The target was isopentenyl-diphosphate Delta-isomerase from Planctomycetes bacterium Pla133: MAPAWDSAYPSGMSGRSQFDIDRLILVDGEDRVVGEAGKAECHLEGGRKHRALAVVVFDGEGRLLLARRAAAKPLWPGSWDATIASHPRPGEDYVVAGRRRLLEELGVELEAELLGRFDYRIEFEAVGVEDEVCAALIARLGGDPPAPVAAEVDGIRAVTLEAFLDEAADPAAGICPWAPLAVLAASLAPSPPAELAALARPALRQRLIDAADAHLGIGGWRMLDAG

The starting design was an 80-residue minibinder: MKSKLEYEIFYNPDKDDLMLRIEMQEKGAEEPEIMYQDDPDDVEIKAAILRKRGYEDLAKKFEEAFEKYMKERAEFRKKR

Structure prediction before any mutation:
């Protein structure tokens, strides 16, 4: 017999039910699984700390792909991410989730590599919240161009690392508040991607740190890895 | 000046699925915001934000449009 949520669609007074929603992995500050909750529960009324991922995608010229969050996204709609951010499902590892979401948001099948994790919390318009342990993954475009999925992404552009640093420092540029952290975490990996090699220079790395502090507040974030 | 919401449920052959296009305009906006919505969690979060901004009627219309879409999408997917 189908679960109770499955039968709610045929009964029809409301098409929306708890069983249609994504379950997120609840975690403590050390990325240890402590439970599951619905996506809306995790992002409203003070939020709940949950597992997330960010995939930074590079093009064939080593530029960083920025993707504009579609208007339908309730938190930071219209902001530019480096490149996508999402959530693993219960039982799904970070790399599998990253590959799945690259396909679902950008229409591309890419290998993804986990480079580091960060922890952050930020409110959106005093109602919404992100409170996450987030894995920073990288991926590289192959031969197929991105095909953004309209409900997720409504703009794509490639930028140099220097242009990204300029935009992350500029409140008018509309860079997602977590994007500097994803790039920073990837750059601090034991074998950082060649595309981020310039961030070995302390002055450039400090620009990411300053941007993160400006977006999130001092004490609003931390790197988790070591590894 | 009043907030407005219009919507269209349509078939996208590239996805082999129904999509929901919403045209939403908050009071004072020069142009409507165009969105494609398919996620019930995002609807719940966005409706909460609209209500916080004082747009109770818009939030209700948004939720109603999405409920209709989800019902039609479920029926479409059964036949797909």
């Amino acid at each position: 017999m189908a679960p109770a949520w499955d039968s709610a669609y045929p009964s029809g007074m409301s098409g929306r039910s708890q069983f249609d929603i994504d379950r997120l992995i609840l975690v403590d500050g050390e990325d240890r699984v402590v439970g599951e909750a619905g996506k809306a529960e995790c992002h409203l009324e003070g939020g709940r700390k949950h597992r997330a991922l960010a995939v930074v995608v590079f093009d064939g010229e080593g530029r960083l792909l920025l993707a504009r969050r579609a208007a339908a996204k309730p938190l930071w709609p219209g902001s530019w991410d480096a490149t996508i951010a999402s959530h693993p499902r219960p039982g799904e590892d970070y790399v599998v989730a990253g590959r799945r979401r690259l396909l679902e948001e950008l229409g591309v099948e890419l290998e993804a590599e986990l480079l580091g994790r960060f922890d952050y919390r930020i409110e959106f318009e005093a109602v919404g919240v992100e409170d996450e342990v987030c894995a920073a993954l990288i991926a590289r475009l192959g031969g197929d161009p991105p095909a953004p999925v309209a409900a997720e992404v409504d703009g794509i552009r490639a930028v140099t690392l220097e242009a990204f640093l300029d935009e992350a420092a500029d409140p008018a540029a509309g860079i997602c508040p977590w994007a500097p952290l994803a790039v920073l975490a990837a750059s601090l990996a034991p074998s950082p991607p060649a595309e981020l090699a310039a961030l070995a220079r302390p002055a450039l790395r400090q620009r990411l740190i300053d941007a993160a502090d400006a977006h999130l507040g001092i004490g609003g974030w931390r790197m988790l890895d070591a590894g | 000046m009043k907030s407005k919401l219009e919507y269209e449920i349509f078939y996208n052959p590239d996805k082999d699925d129904l999509m929901l296009r919403i045209e939403m305009q908050e009071k004072g906006a020069e142009e409507p915001e165009i969105m494609y919505q398919d996620d019930p969690d995002d609807v719940e979060i966005k409706a909460a934000i609209l209500r916080k901004r004082g747009y109770e009627d818009l939030a209700k219309k948004f939720e109603e449009a999405f409920e209709k879409y989800m019902k039609e999408r479920a029926e479409f997917r059964k036949k797909r």

The binder met the target through its third strand and first helix. The strand lay along target Ala71, Ala72, Ala150 and Ala151. On the helix, binder Ile45 sat among target Ala40, His43, Leu44, Pro74 and Leu75, while binder Ile49 reached target Pro74, Phe124 and Val127. Salt bridges joined binder Asp39 and Asp42 to target Lys39, and binder Arg53 to target Glu125. All structures and changes in binding described here were computed, not measured. Each mutant was built on, and compared with, the best design so far, called the incumbent.

K52L+M70S left predicted affinity essentially unchanged and was not kept. Leucine at binder position 52 rested against target Val127 as lysine had, suggesting that this contact needed a hydrocarbon chain more than a charge. Position 70, on the second helix, only grazed the target with either side chain. As the binder shifted, its Asp42 gained a salt bridge to target Lys73, but its Ile45 left target His43 and Leu75.

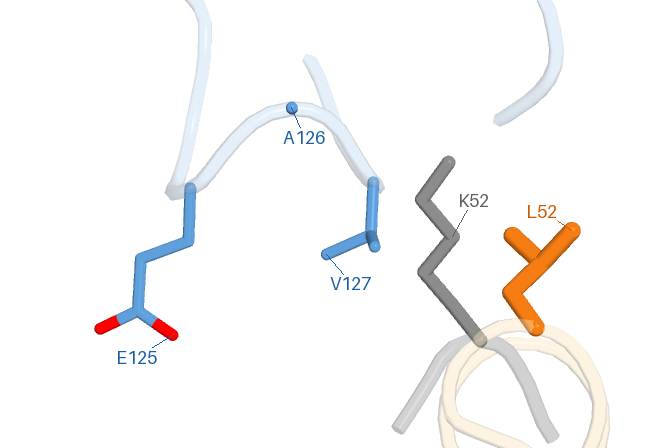
K52L beside target Glu125, Ala126 and Val127, with the old side chain gray, the new one orange and target residues blue. Only one of the repeated predictions is pictured each time, with dashes for its possible hydrogen bonds; only those that persist from model to model count as bonds in the text.

With Y36F+D38E+D42H+R53K, predicted binding was much weaker. Binder His42 still touched target Pro74 but lacked the aspartate's salt bridge to target Lys39, and binder Phe36 lost the tyrosine's packing against target Ala150 and Ala151. Binder Lys53 preserved the bridge to target Glu125, while position 38 went from slight contact to none. The changes at 36 and 42 were plausible causes, though neither was isolated.

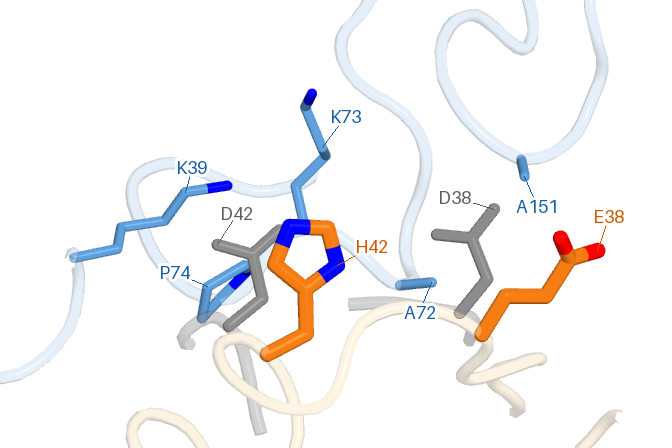
D42H and D38E with target Lys39, Lys73, Pro74 and Ala151.

The modelled interface deteriorated sharply with I34Y+D39R+D41H+R53I. Binder Arg39 paired with target Glu152 instead of Lys39, and the uncharged Ile53 could not bridge to target Glu125. Binder His41 stayed beside target Asp22, and position 34 remained marginal. In the shifted pose, the third strand also lost its hold on target Ala71. Giving up the original charge pairs probably outweighed the new one.

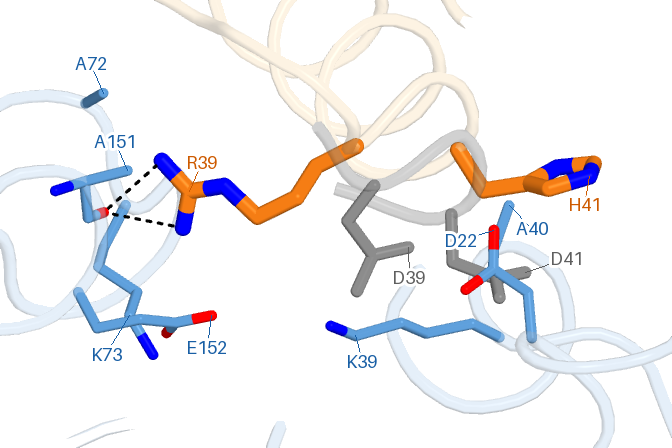
D41H and D39R with target Asp22, Lys39 and Glu152.

D41E+D42W+R53K+K71A was expected to hurt badly. No reliable placement of the binder emerged, so new contacts could not be read. Tryptophan put a bulky ring where binder Asp42 had paired with target Lys39 and touched Pro74. That seemed more disruptive than the charge-preserving edits at 41 and 53 or the loss of binder Lys71, which had no lasting contact, but it was not tested alone.

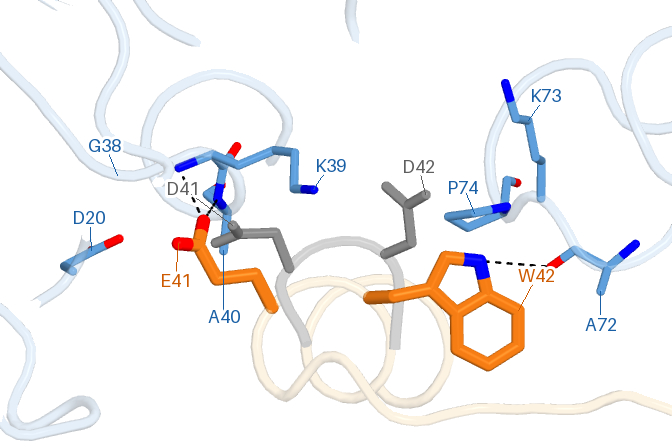
D41E and D42W with target Lys39, Ala40 and Pro74.

Predicted affinity was far lower for Q37R+K78R. Binder Arg37 kept the glutamine's hydrogen bond to the backbone of target Ala72, and position 78 stayed clear of the target. The pose moved, however, and binder Glu33 and Met35 lost target Ala71 while binder Tyr36 lost target Ala151. A positive charge near target Lys73 may have unsettled the strand.

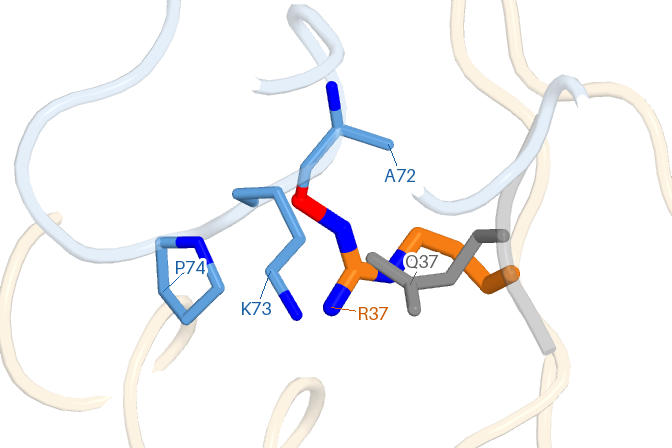
Q37R with target Ala72, Lys73 and Pro74.

I22V+I49V gave stronger predicted binding and became the incumbent. Binder Val49 retained the isoleucine's contacts with target Phe124 and Val127 but no longer reached Pro74. The binder settled differently, bringing its Lys52 against target Ala126. A smaller hydrophobic side chain may have let the helix seat better, although I22V, on the second strand and away from the target, could also have contributed.

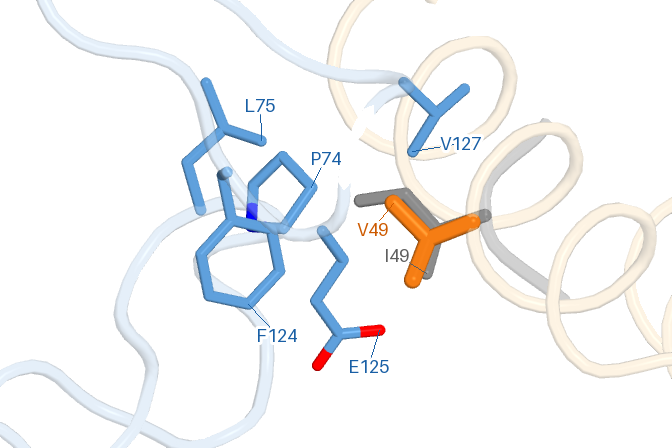
I49V with target Pro74, Phe124 and Val127.

P40F+V49K made predicted binding much weaker, leaving no dependable pose. Lysine introduced a charge where binder Val49 had met the nonpolar target Phe124 and Val127, a likely mismatch. Binder Pro40 had no stable target contact in the incumbent, but proline suits the start of a helix, so its replacement might also have mattered.

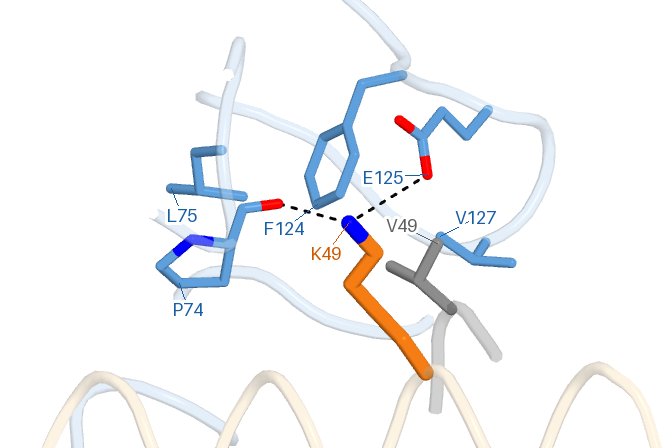
V49K with target Pro74, Phe124 and Val127.

The modelled interface improved with M19K+K27A+E33K+F62L, and these edits were carried forward with I22V+I49V. Only binder position 33 touched the target, contacting Ala71 as either glutamate or lysine, so local contacts did not explain the gain. In the adjusted pose, binder Pro40 met target Arg16, binder Asp41 formed a salt bridge with that arginine, and binder Lys46 reached target Ala72. Binder Gln37 lost its hydrogen bond to Ala72. The binder's second helix lay against target Gln18 and Phe19 in this model.

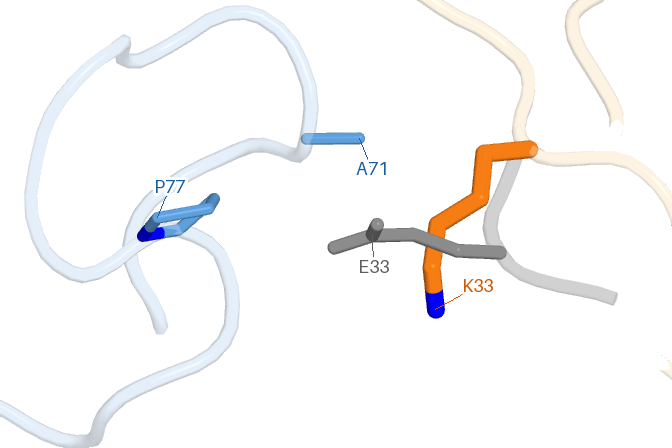
E33K with target Ala71 and Pro77.

For S3P+E23I, predicted affinity was lower. Neither binder position contacted the target before or after, yet binder Pro40 lost target Phe19 and Ile21, and binder Phe66 also lost Phe19. The effect was presumably indirect, perhaps transmitted through the binder's fold.

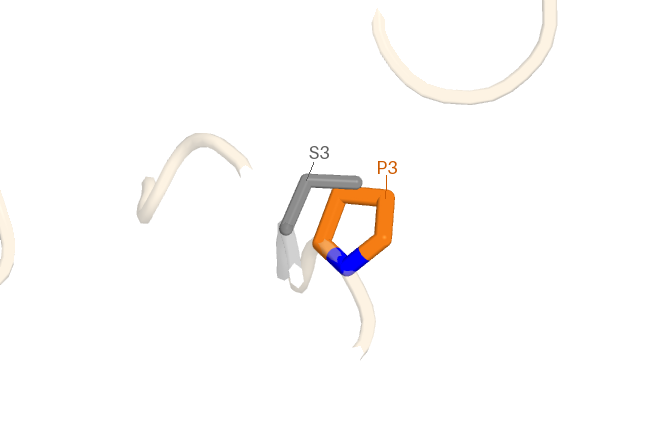
S3P, with no target residue close enough to be drawn.

D41P+K46V+K52N+E67Q was expected to hurt considerably. Binder Pro41 lay against target Asp22, without the aspartate's salt bridge to target Arg16. Binder Val46 still touched target Pro74 but could not reproduce the lysine's hydrogen bonds to the backbone of target Ala71 and Lys73. Binder Asn52 gained a hydrogen bond to the backbone of target Glu125, while position 67 lost a faint contact. The polar links removed at 41 and 46 offered the likeliest explanation.

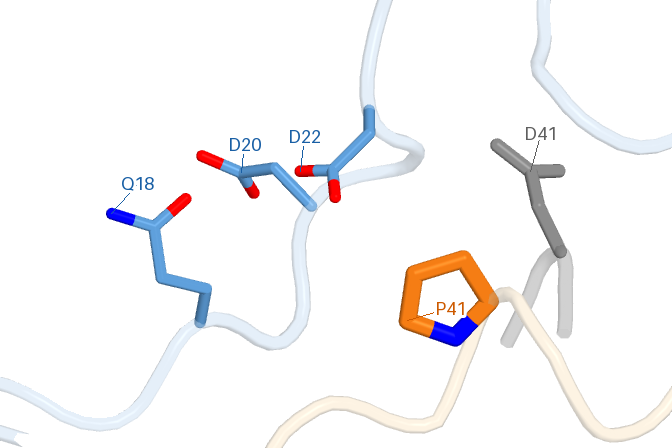
D41P with target Gln18, Asp20 and Asp22, the old binder laid onto the new pose.

Predicted binding weakened with D38E+D39E+F66V+E67N. Both glutamates in the binder's loop lacked stable contacts, and the bridge from position 39 to target Lys39 disappeared despite the conserved charge, suggesting that length mattered too. Binder Val66 still met target Phe19, and binder Asn67 added a hydrogen bond to target Gln18. The accompanying shift, however, took binder Met35 off target Ala71 and Ala72.

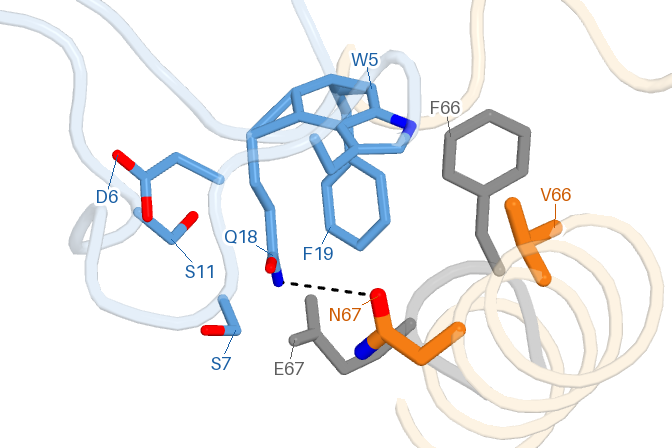
E67N and F66V with target Ser7, Gln18 and Phe19.

Q37Y+K79S made no appreciable difference to predicted affinity, and the incumbent stood. Binder Gln37 had only brushed target Ala72, whereas tyrosine packed against it and hydrogen-bonded to its backbone. Position 79 stayed off the target. The local gain may have been offset, since binder Asp41 lost its bridge to target Arg16 and binder Lys46 lost its hydrogen bond to target Lys73.

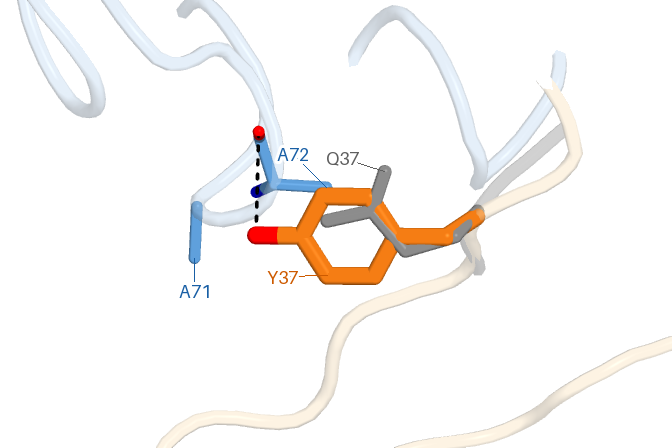
Q37Y with target Ala71 and Ala72.

Q37Y+K78A likewise left predicted binding about level and was not adopted. Binder Tyr37 made the same contacts with target Ala72, and position 78 made none. Binder Lys46 again lost Ala72, and this time binder Pro40 left target Arg16 and Phe19. Because tyrosine was tolerated twice, bulk alone seemed an unlikely reason for the earlier result with arginine, although that mutant had a different parent.

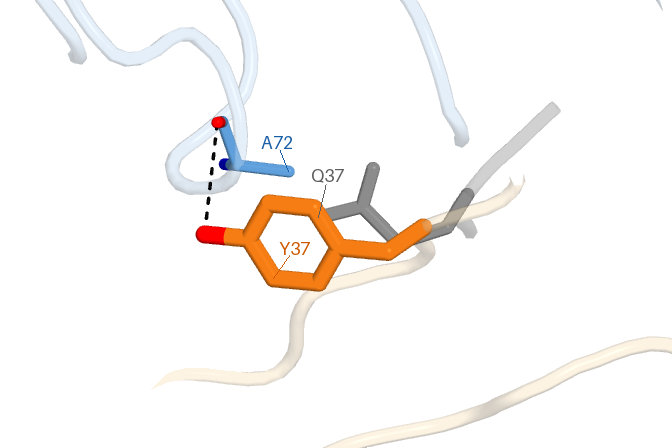
Q37Y with target Ala72.

With P40W+D41W+K52L+F66W, the modelled interface deteriorated severely and the binder could not be placed with confidence. Large rings replaced binder Pro40, which had fitted against target Arg16, Phe19 and Ile21, and binder Asp41, the charged partner of Arg16. Another replaced binder Phe66 beside target Phe19. Crowding was a reasonable inference, with K52L less suspect because it had been tolerated before.

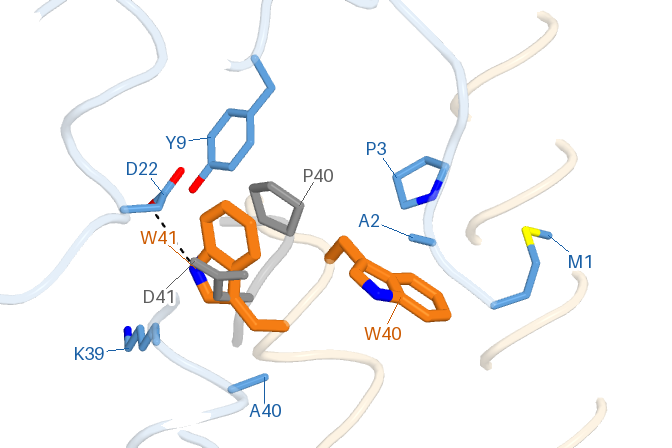
P40W and D41W with target Asp22, Lys39 and Ala40.

E6D+D14K was expected neither to help nor to hurt, and was not retained. These binder positions, in the first strand and a loop, had no lasting target contact in either form, which probably explained why even a charge reversal was tolerated.

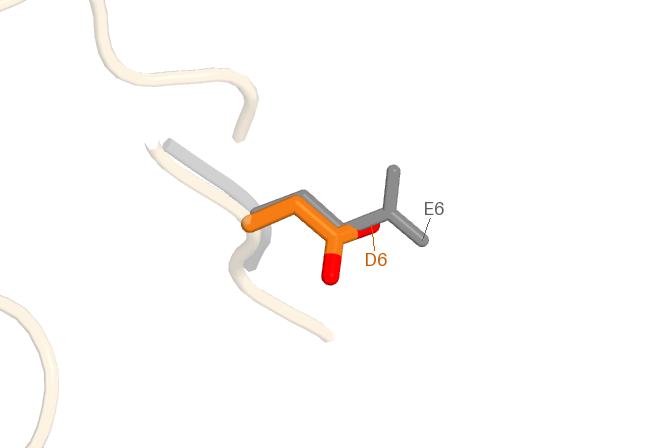
E6D, with no target residue near enough to be shown.

M35L+D38Q+K71I+R73E lowered predicted affinity. Binder Glu73 remained against target Gln18 and Phe19, but lacked the hydrogen bonds that arginine had donated to the side chain and backbone of Gln18. Binder Leu35 preserved the packing on target Ala71 and Ala72, while positions 38 and 71 had little or no contact. Binder Pro40 and Asp41 also lost target Arg16. R73E was the most evident suspect, though it was not isolated.

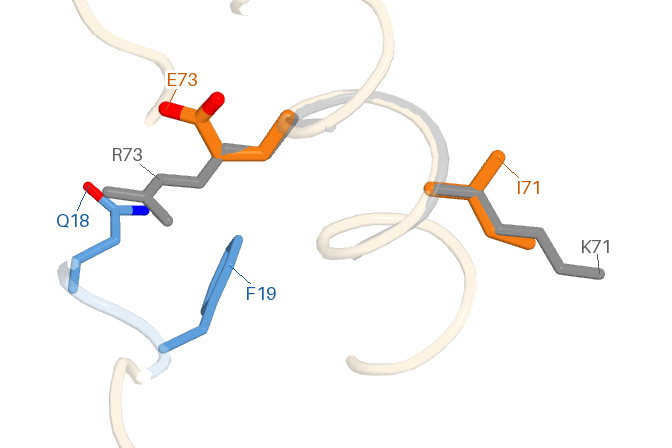
R73E and K71I with target Gln18 and Phe19, the old binder laid onto the new pose.

Y36W+E44I+E67F+Y69M gave weaker predicted binding. Binder Trp36 only skimmed the target where tyrosine had rested on target Ala150 and Ala151, and binder Met69 lost the aromatic contact with target Phe19. Binder Ile44 moved from target Ala40 to Trp5, and binder Phe67 reached target Ala4 and Phe19. These new hydrophobic contacts apparently did not compensate in a shifted pose that also broke the bridge from binder Asp41 to target Arg16.

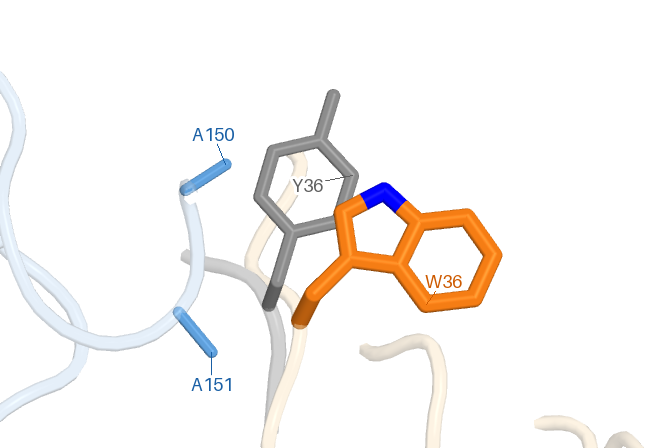
Y36W with target Ala150 and Ala151.

The best design overall, with higher predicted affinity than the start and a confidently modelled interface, carried M19K+I22V+K27A+E33K+I49V+F62L: MKSKLEYEIFYNPDKDDLKLRVEMQEAGAEEPKIMYQDDPDDVEIKAAVLRKRGYEDLAKKLEEAFEKYMKERAEFRKKR

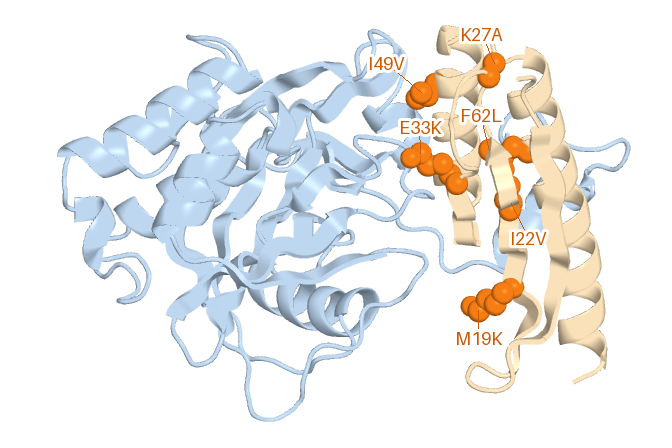
The whole final complex, with the target pale blue, the binder pale orange and side chains that differ from the start as orange spheres.

Taken together, the predictions favored a compact hydrophobic face on the binder's first helix: Ile45 against target Leu44, Pro74 and Leu75, and a small nonpolar residue such as Val49 against target Phe124 and Val127. Around it, they favored binder Asp39 and Asp42 for target Lys39, Asp41 for target Arg16, Lys46 for the backbone of target Ala71 and Lys73, and a positive residue such as Arg53 for target Glu125. The preferred design also kept binder Met35 against target Ala71 and Ala72, and Tyr36 against target Ala150 and Ala151. Target Phe19 was covered by binder Pro40, Phe66, Tyr69 and Met70, with binder Arg73 donating hydrogen bonds to target Gln18.

The predictions disfavored mutants with bulky rings at binder positions 40 to 42, a charge at 49, arginine at 37, glutamate at 73, or replacements for Asp39 or Tyr36. Tyrosine at 37 and leucine at 52 were tolerated without a predicted gain. Because every mutant combined edits, these preferences remained inferences, and they favored preserving the existing charge pairs and close packing over adding new contacts at their expense.